# Minibinder substitutions against an RNA-binding S4 domain-containing protein

The target is an RNA-binding S4 domain-containing protein.

Target sequence: MRVDLFLKKLGILKRKETKEASIFLENKKIKPSHRLKGGELLKILTGESEIELEVIEIPPGNVKKKEREKYVRIIKRKRITSKENRDEFLKWVFGD

Starting minibinder: QPATVLLQFKNKNKELILIQQEGKIFGIAYDIKKRKYASTVRLTKEEAFDVVKRAVKKGLKFELSEDFEKEVLKNIKIRYNKNKKRYEFIQ

Backbone model:
């Protein structure tokens, strides 16, 4: 299943957001047409928001809201701010 | 508009990317060994230049996109050393 379709079917992104989102598979930028296999760790950036999720498995068809947890685990969904994480980012990257 | 990758650094343990999306710059730090994201941050352009300066000072081997390199070279006195395959400060 294409990652853009996966994110739409599981209610992760709205249709408009899927066209403008940047999707990363283990920090490698992937196309919206990239096909998922299950087990991937994704980072999604849309506007000033980040979503980090794990693809558990690919759904066979339409997904009911109650069943979404079978297919995806949301690790993080929040707004990115420059002040909140800057010192932690620099320390981790550069070891200071 | 989807993001453009501005800077990429990777070693055995960690990966850093800087991206630009809709005029905004973000840094993404990824822990390769733990297979998890360590940090995501929004940066100003000046802070993105500071990341480049810090990476050069540490002697890191990183890549810049063609367009971002042009902006970096206009604002930071560095050059690419082809023999060492890294950027260095111009003295």
């Amino acid at each position: 299943m294409r990652v853009d379709l996966f994110l739409k079917k599981l209610g992760i992104l709205k249709r408009k957001e899927t066209k403008e989102a940047s999707i990363f598979l283990e920090n490698k930028k992937i196309k919206p047409s990239h096909r998922l296999k299950g087990g991937e760790l994704l980072k999604i950036l849309t506007g000033e928001s980040e979503i980090e999720l794990e693809v558990i498995e690919i759904p066979p068809g339409n997904v009911k809201k109650k069943e979404r947890e079978k297919y995806v685990r949301i690790i993080k969904r929040k707004r990115i701010t420059s002040k909140e994480n800057r010192d932690e980012f620099l320390k981790w990257v550069f070891g200071d | 508009q989807p993001a453009t990758v501005l800077l990429q650094f990777k070693n055995k343990n960690k990966e850093l990317i800087l991206i630009q999306q809709e005029g905004k710059i973000f840094g993404i730090a990824y822990d390769i060994k733990k297979r998890k994201y360590a940090s995501t941050v929004r940066l100003t352009k000046e802070e993105a230049f500071d990341v480049v300066k810090r990476a050069v000072k540490k002697g890191l081997k990183f890549e810049l996109s063609e367009d971002f390199e042009k902006e970096v070279l206009k604002n930071i006195k560095i050059r690419y050393n082809k023999n060492k395959k890294r950027y260095e400060f111009i003295q």

All structures and binding outcomes described here were computed, not measured.

## The binder's strands and their neighbours

Round 1 changed I to L at position 17 and Y to A at position 37, and the variant ranked far lower than the starting design. In strand 2, I17 had rested against target F24 and N27. In strand 4, Y37 had hydrogen-bonded to the backbone of target E26 and N27 while lying on L41, K43 and E52. The variant could not be placed reliably. Removing such a well-connected ring was a plausible cause, but neither substitution was tested alone.

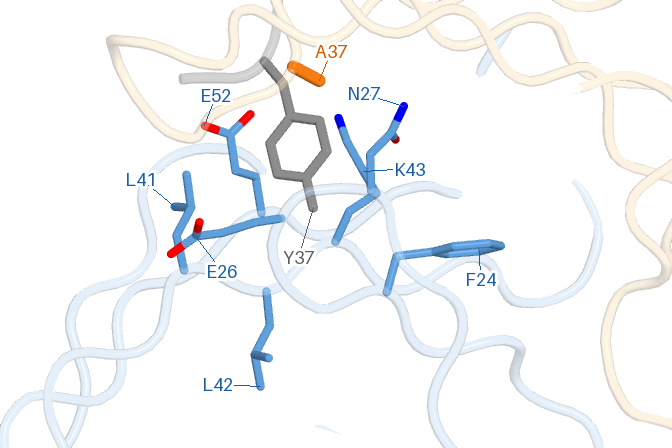
Y to A at position 37, laid onto the earlier pose near target E26, N27, L41, K43 and E52, with the old side chain gray, the new one orange and target residues blue. The close-ups each come from a single predicted structure, whose polar contacts are dashed; the text counts only contacts that most of the models share.

Round 2 tried V to I at position 5, and predicted affinity stayed about the same. Neither side chain at this strand 1 position made a lasting contact with the target, so the extra carbon apparently had little to offer. The starting design remained the parent sequence.

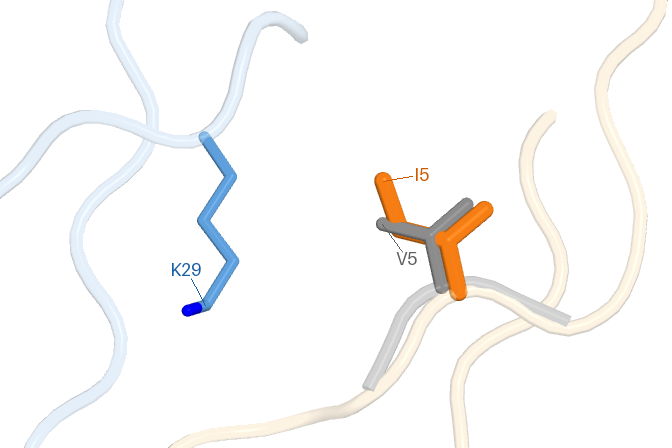
V to I at position 5, shown with target K29.

Round 3 combined V to T at position 5 with E to N at position 47, and ranked about level with the parent sequence. T5 made no consistent target contact either. In helix 1, N47 still leaned on target R86 but, being neutral, lost the salt bridge that E47 had formed. That charge pair seemed dispensable in this combination. Neither substitution was kept.

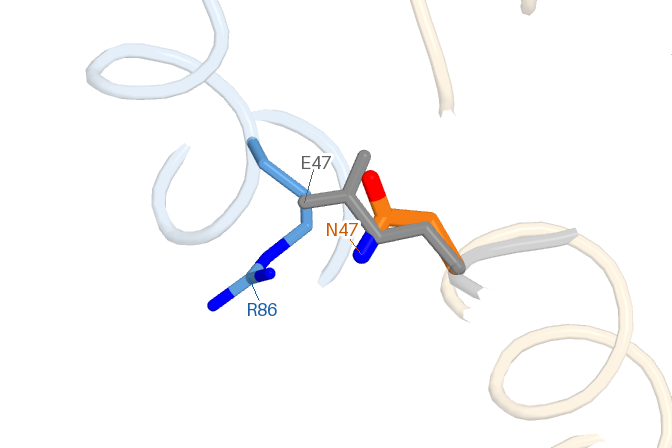
E to N at position 47, beside target R86.

In round 4, T to F at position 40 was predicted to impair binding severely. T40, in a binder loop, had hydrogen-bonded to target K43 and E50 and nestled against E50 and I80. With phenylalanine, no convincing complex emerged. A large, rigid ring probably did not fit the space that a small branched side chain had occupied.

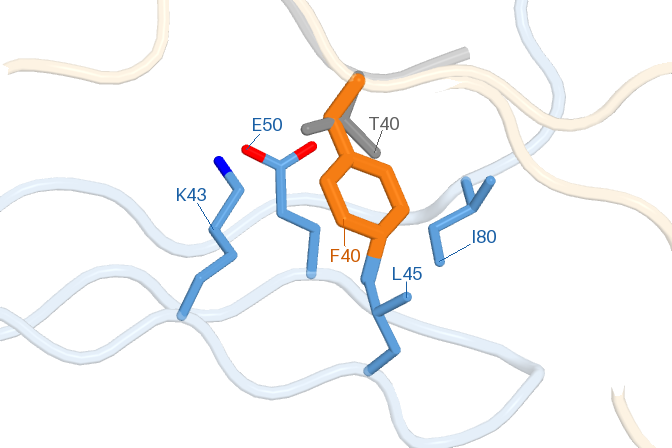
T to F at position 40, among target K43, L45, E50 and I80.

## Around target F94 and F24

Round 5 introduced F to M at position 9 and L to I at position 60, and predicted affinity rose. F9 in strand 1 had made no stable target contact, whereas M9 reached target F94, which loop residue 60 touched both before and after. Flexible methionine can mould itself to an aromatic ring, which may have helped. Binder N11 also gained a hydrogen bond to the backbone of target V93, while binder K14 lost one. The credit could not be divided, and both substitutions entered the parent sequence.

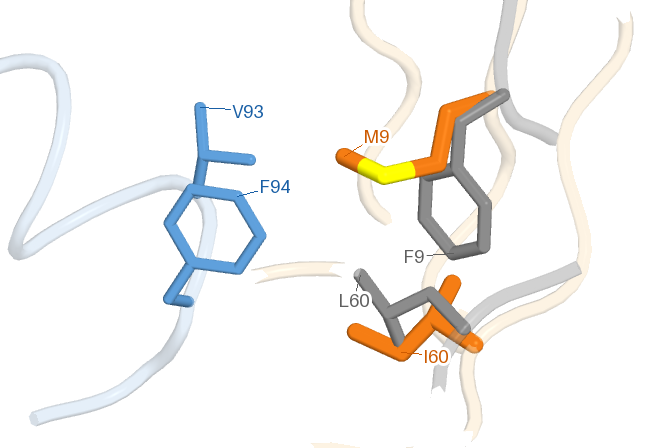
F to M at position 9 and L to I at position 60, near target V93 and F94.

With I to V at position 19, the round 6 variant was predicted to bind more tightly. In strand 2, I19 had touched target F24 and L45, and V19 retained only F24. A shorter hydrophobic side chain may have let the surfaces settle together more comfortably, though the contacts alone did not explain the gain. V19 was carried forward.

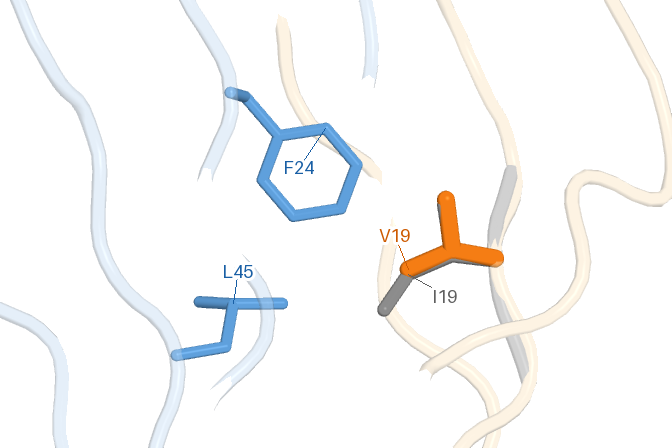
I to V at position 19, facing target F24 and L45.

Round 7 substituted N to Y at position 11, leaving the rank essentially unchanged. This strand 1 residue lost its hydrogen bond to the backbone of target V93, and the tyrosine only grazed V93 and F94. Nearby, binder K12 gained a salt bridge with target D96 and binder K14 a hydrogen bond to the backbone of target G95, perhaps offsetting the loss. The parent sequence kept N11.

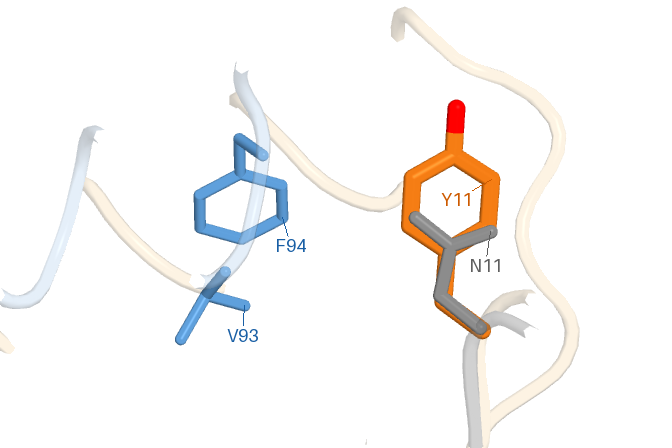
N to Y at position 11, next to target V93 and F94.

## The sheet facing target residues 20 to 52

Round 8 paired F to R at position 26 with A to K at position 38, and predicted affinity fell sharply. F26 in strand 3 had covered the hydrophobic target residues L45 and I80. R26 left them and instead hydrogen-bonded to target S22 and the backbone of E20. Loop residue 38 touched target W92 in both designs, while binder A3 lost its backbone hydrogen bonds to target S22 and K29. Polar bonds were probably a poor trade for aromatic packing, although the longer, charged K38 could also have contributed. Both were discarded.

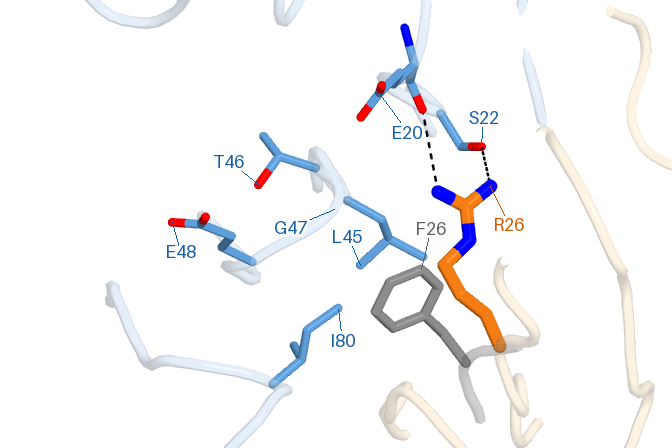
F to R at position 26, with target E20, S22, L45 and I80.

For round 9, Y to F at position 37 made no appreciable difference to predicted binding. Without the hydroxyl, the hydrogen bonds to the backbone of target F24, E26 and N27 disappeared, but the ring still lay on L41, K43 and E52 and also met L42. This suggested that the ring mattered more than its hydrogen bonds, consistent with round 1. Y37 stayed.

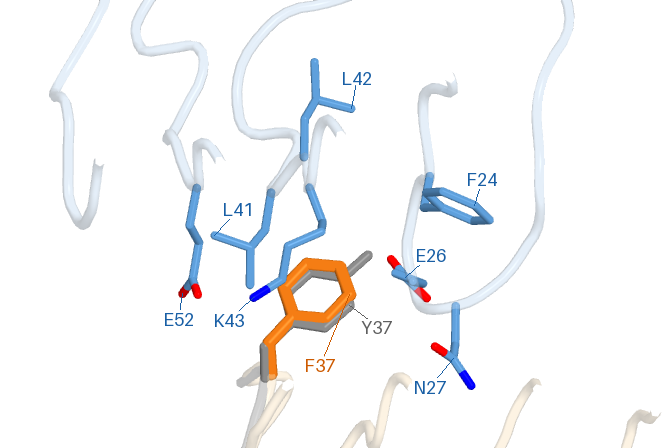
Y to F at position 37, surrounded by target F24, E26, N27, L41, L42, K43 and E52.

The round 10 variant carried A to S at position 3 and L to F at position 16, and was predicted to bind more weakly. In the N-terminal loop, S3 bonded to target S22 and K29 through its side chain and kept only the K29 backbone bond. In strand 2, F16 touched target F89 and V93 just as L16 had. Binder E15 lost its hydrogen bond to target N27, but the contacts offered no clear explanation, and the pair was dropped.

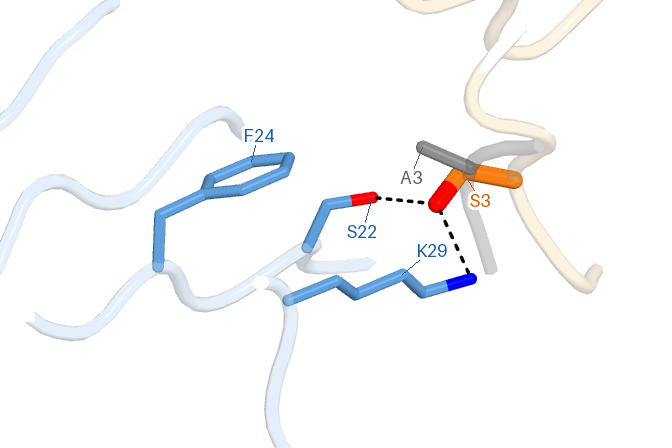
A to S at position 3, near target S22, F24 and K29.

Round 11 made one substitution, E to L at position 15, which was predicted to improve binding. E15 in strand 2 had hydrogen-bonded to target N27, whereas L15 lay against both E26 and N27. Binder Q8 gained a hydrogen bond to the backbone of target N27, and binder I17 reached target K28. Leucine can pack against the carbon portions of polar residues, and removing a negative charge near target E26 may also have helped. L15 joined the parent sequence.

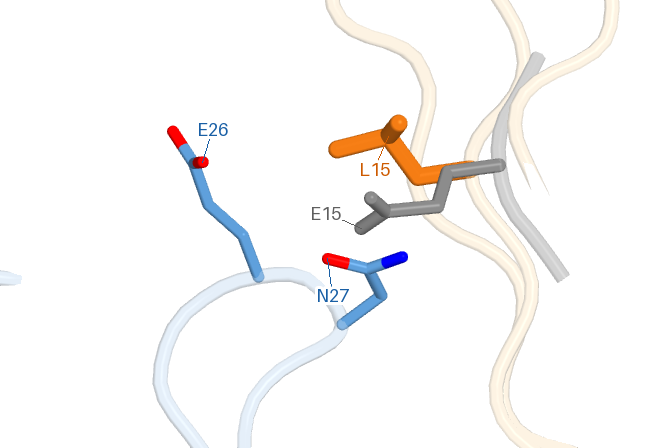
E to L at position 15, alongside target E26 and N27.

After Y to R at position 30 in round 12, the design ranked far lower. Y30 in strand 3 had rested on target E26. Arginine might have been expected to pair with that glutamate, but it merely brushed target E26, N27, L41 and W92. Binder Q8 and N11 also lost their hydrogen bonds to the target backbone, so the tyrosine ring may have supported the surrounding interface as well. It was retained.

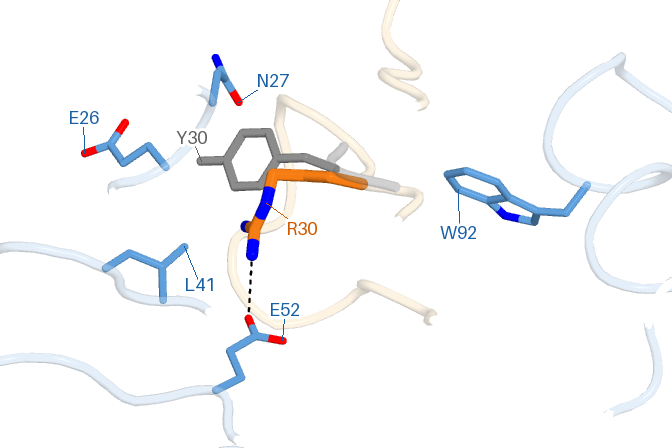
Y to R at position 30, with target E26, N27, L41 and W92.

## Around target I80, F89 and W92

Round 13 tested V to A at position 41, and predicted affinity hardly moved. The smaller strand 5 residue still touched target N85 and F89 but no longer R86. Binder L18 and S39 picked up contacts with target F89, possibly compensating for the missing bulk. The parent sequence was left as it was.

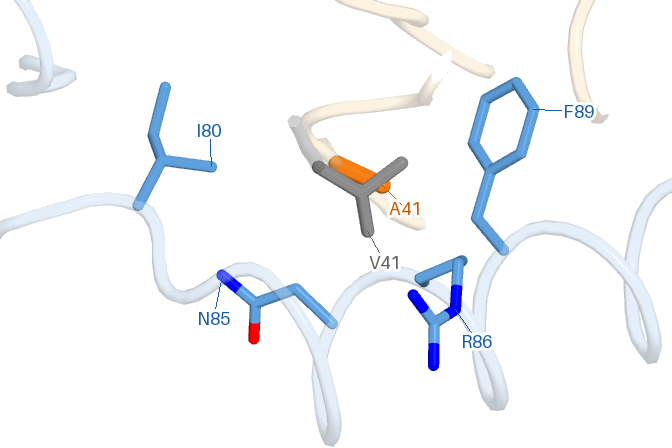
V to A at position 41, near target N85, R86 and F89.

Round 14 brought together L to Q at position 16 and D to S at position 31, and was predicted to impair binding greatly. L16 had packed against target F89 and made a backbone hydrogen bond to N27, while D31 in strand 3 had lain against target W92. No dependable binding arrangement was found for the variant. A polar amide may have suited the surface of target F89 poorly, but the loss of binder D31 could also have been responsible. Neither was adopted.

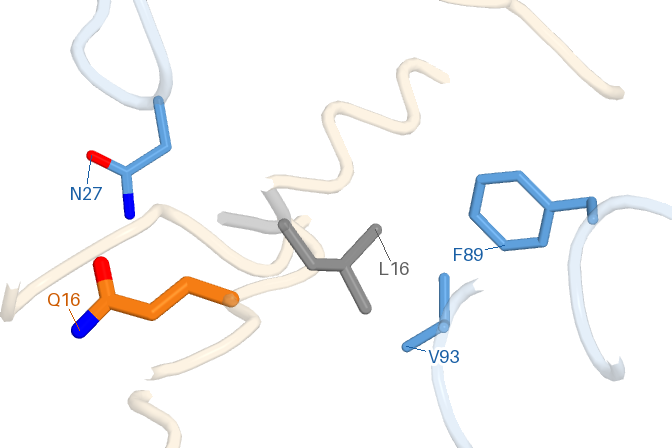
L to Q at position 16, laid onto the earlier pose beside target N27, F89 and V93.

In round 15, T to Y at position 40 sent predicted affinity steeply down. The threonine's contacts with target K43, E50 and I80 gave way to a complex that could not be modelled with confidence. Tyrosine offered a hydroxyl yet fared like phenylalanine, again pointing to ring size as the likely problem. The parent sequence kept T40.

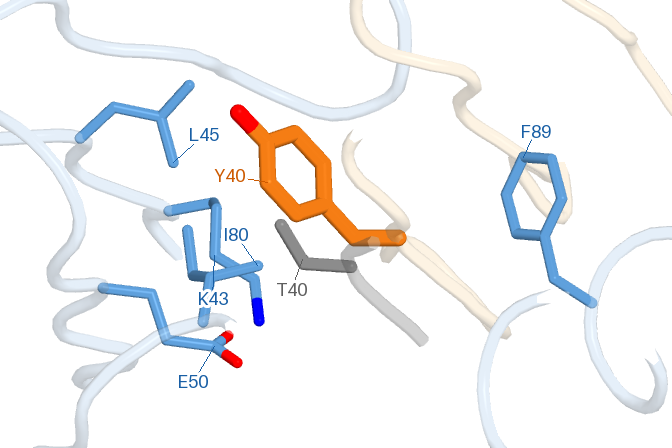
T to Y at position 40, laid onto the earlier pose among target K43, L45, E50, I80 and F89.

Round 16 changed T to I at position 40, and the variant ranked higher. I40 gave up the threonine's side-chain hydrogen bonds but packed against target K43, L45, E50 and I80, with a backbone hydrogen bond to E50. Isoleucine shares threonine's branching near the backbone, so it probably added hydrophobic contact without the crowding of a ring. This substitution was kept.

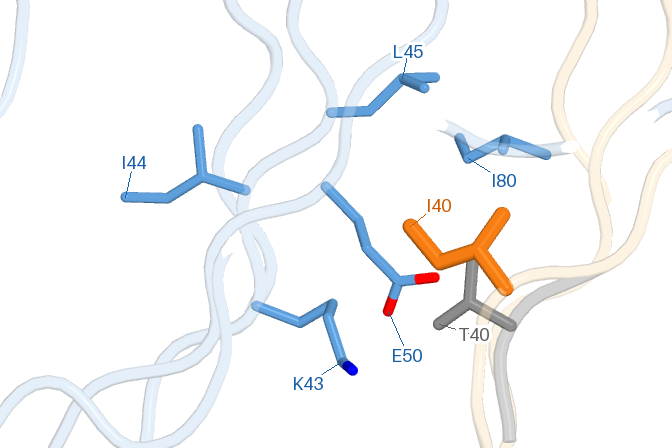
T to I at position 40, among target K43, I44, L45, E50 and I80.

## What the predictions favor at this interface

The best design carried M9, L15, V19, I40 and I60. It ranked far higher than the starting design, and its interface was modelled with confidence.

Final minibinder: QPATVLLQMKNKNKLLILVQQEGKIFGIAYDIKKRKYASIVRLTKEEAFDVVKRAVKKGIKFELSEDFEKEVLKNIKIRYNKNKKRYEFIQ

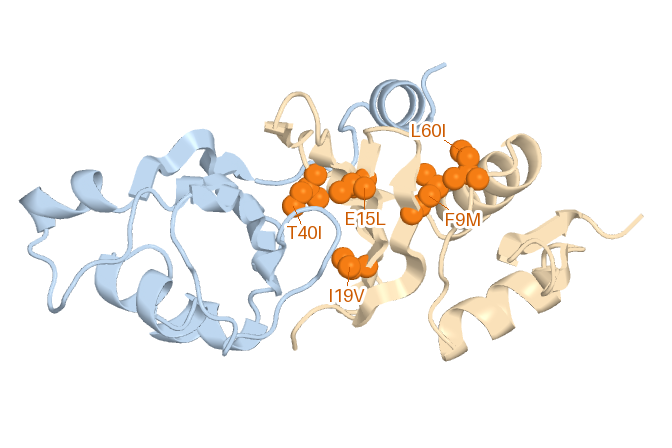
The final complex, with the target pale blue, the binder pale orange and side chains that differ from the start as orange spheres.

The predictions favored well-fitted nonpolar side chains, even against polar target residues. On the target's strands and loops, that meant binder V19 on F24, L15 on E26 and N27, and I40 between K43, L45, E50 and I80. They also favored keeping the binder's rings at positions 26, 30 and 37, with either Y or F serving at 37.

On the target's C-terminal helix, binder M9 and I60 met F94 and binder L16 met F89 and V93, suggesting a preference for aliphatic partners, though these positions were only changed in pairs. Binder positions 5, 11, 41 and 47 tolerated the substitutions tried.

The clearest things to avoid, by these predictions, were an aromatic ring at binder position 40 and arginine at 30. Evidence from paired substitutions also argued, less directly, against arginine at 26, alanine at 37 and glutamine at 16.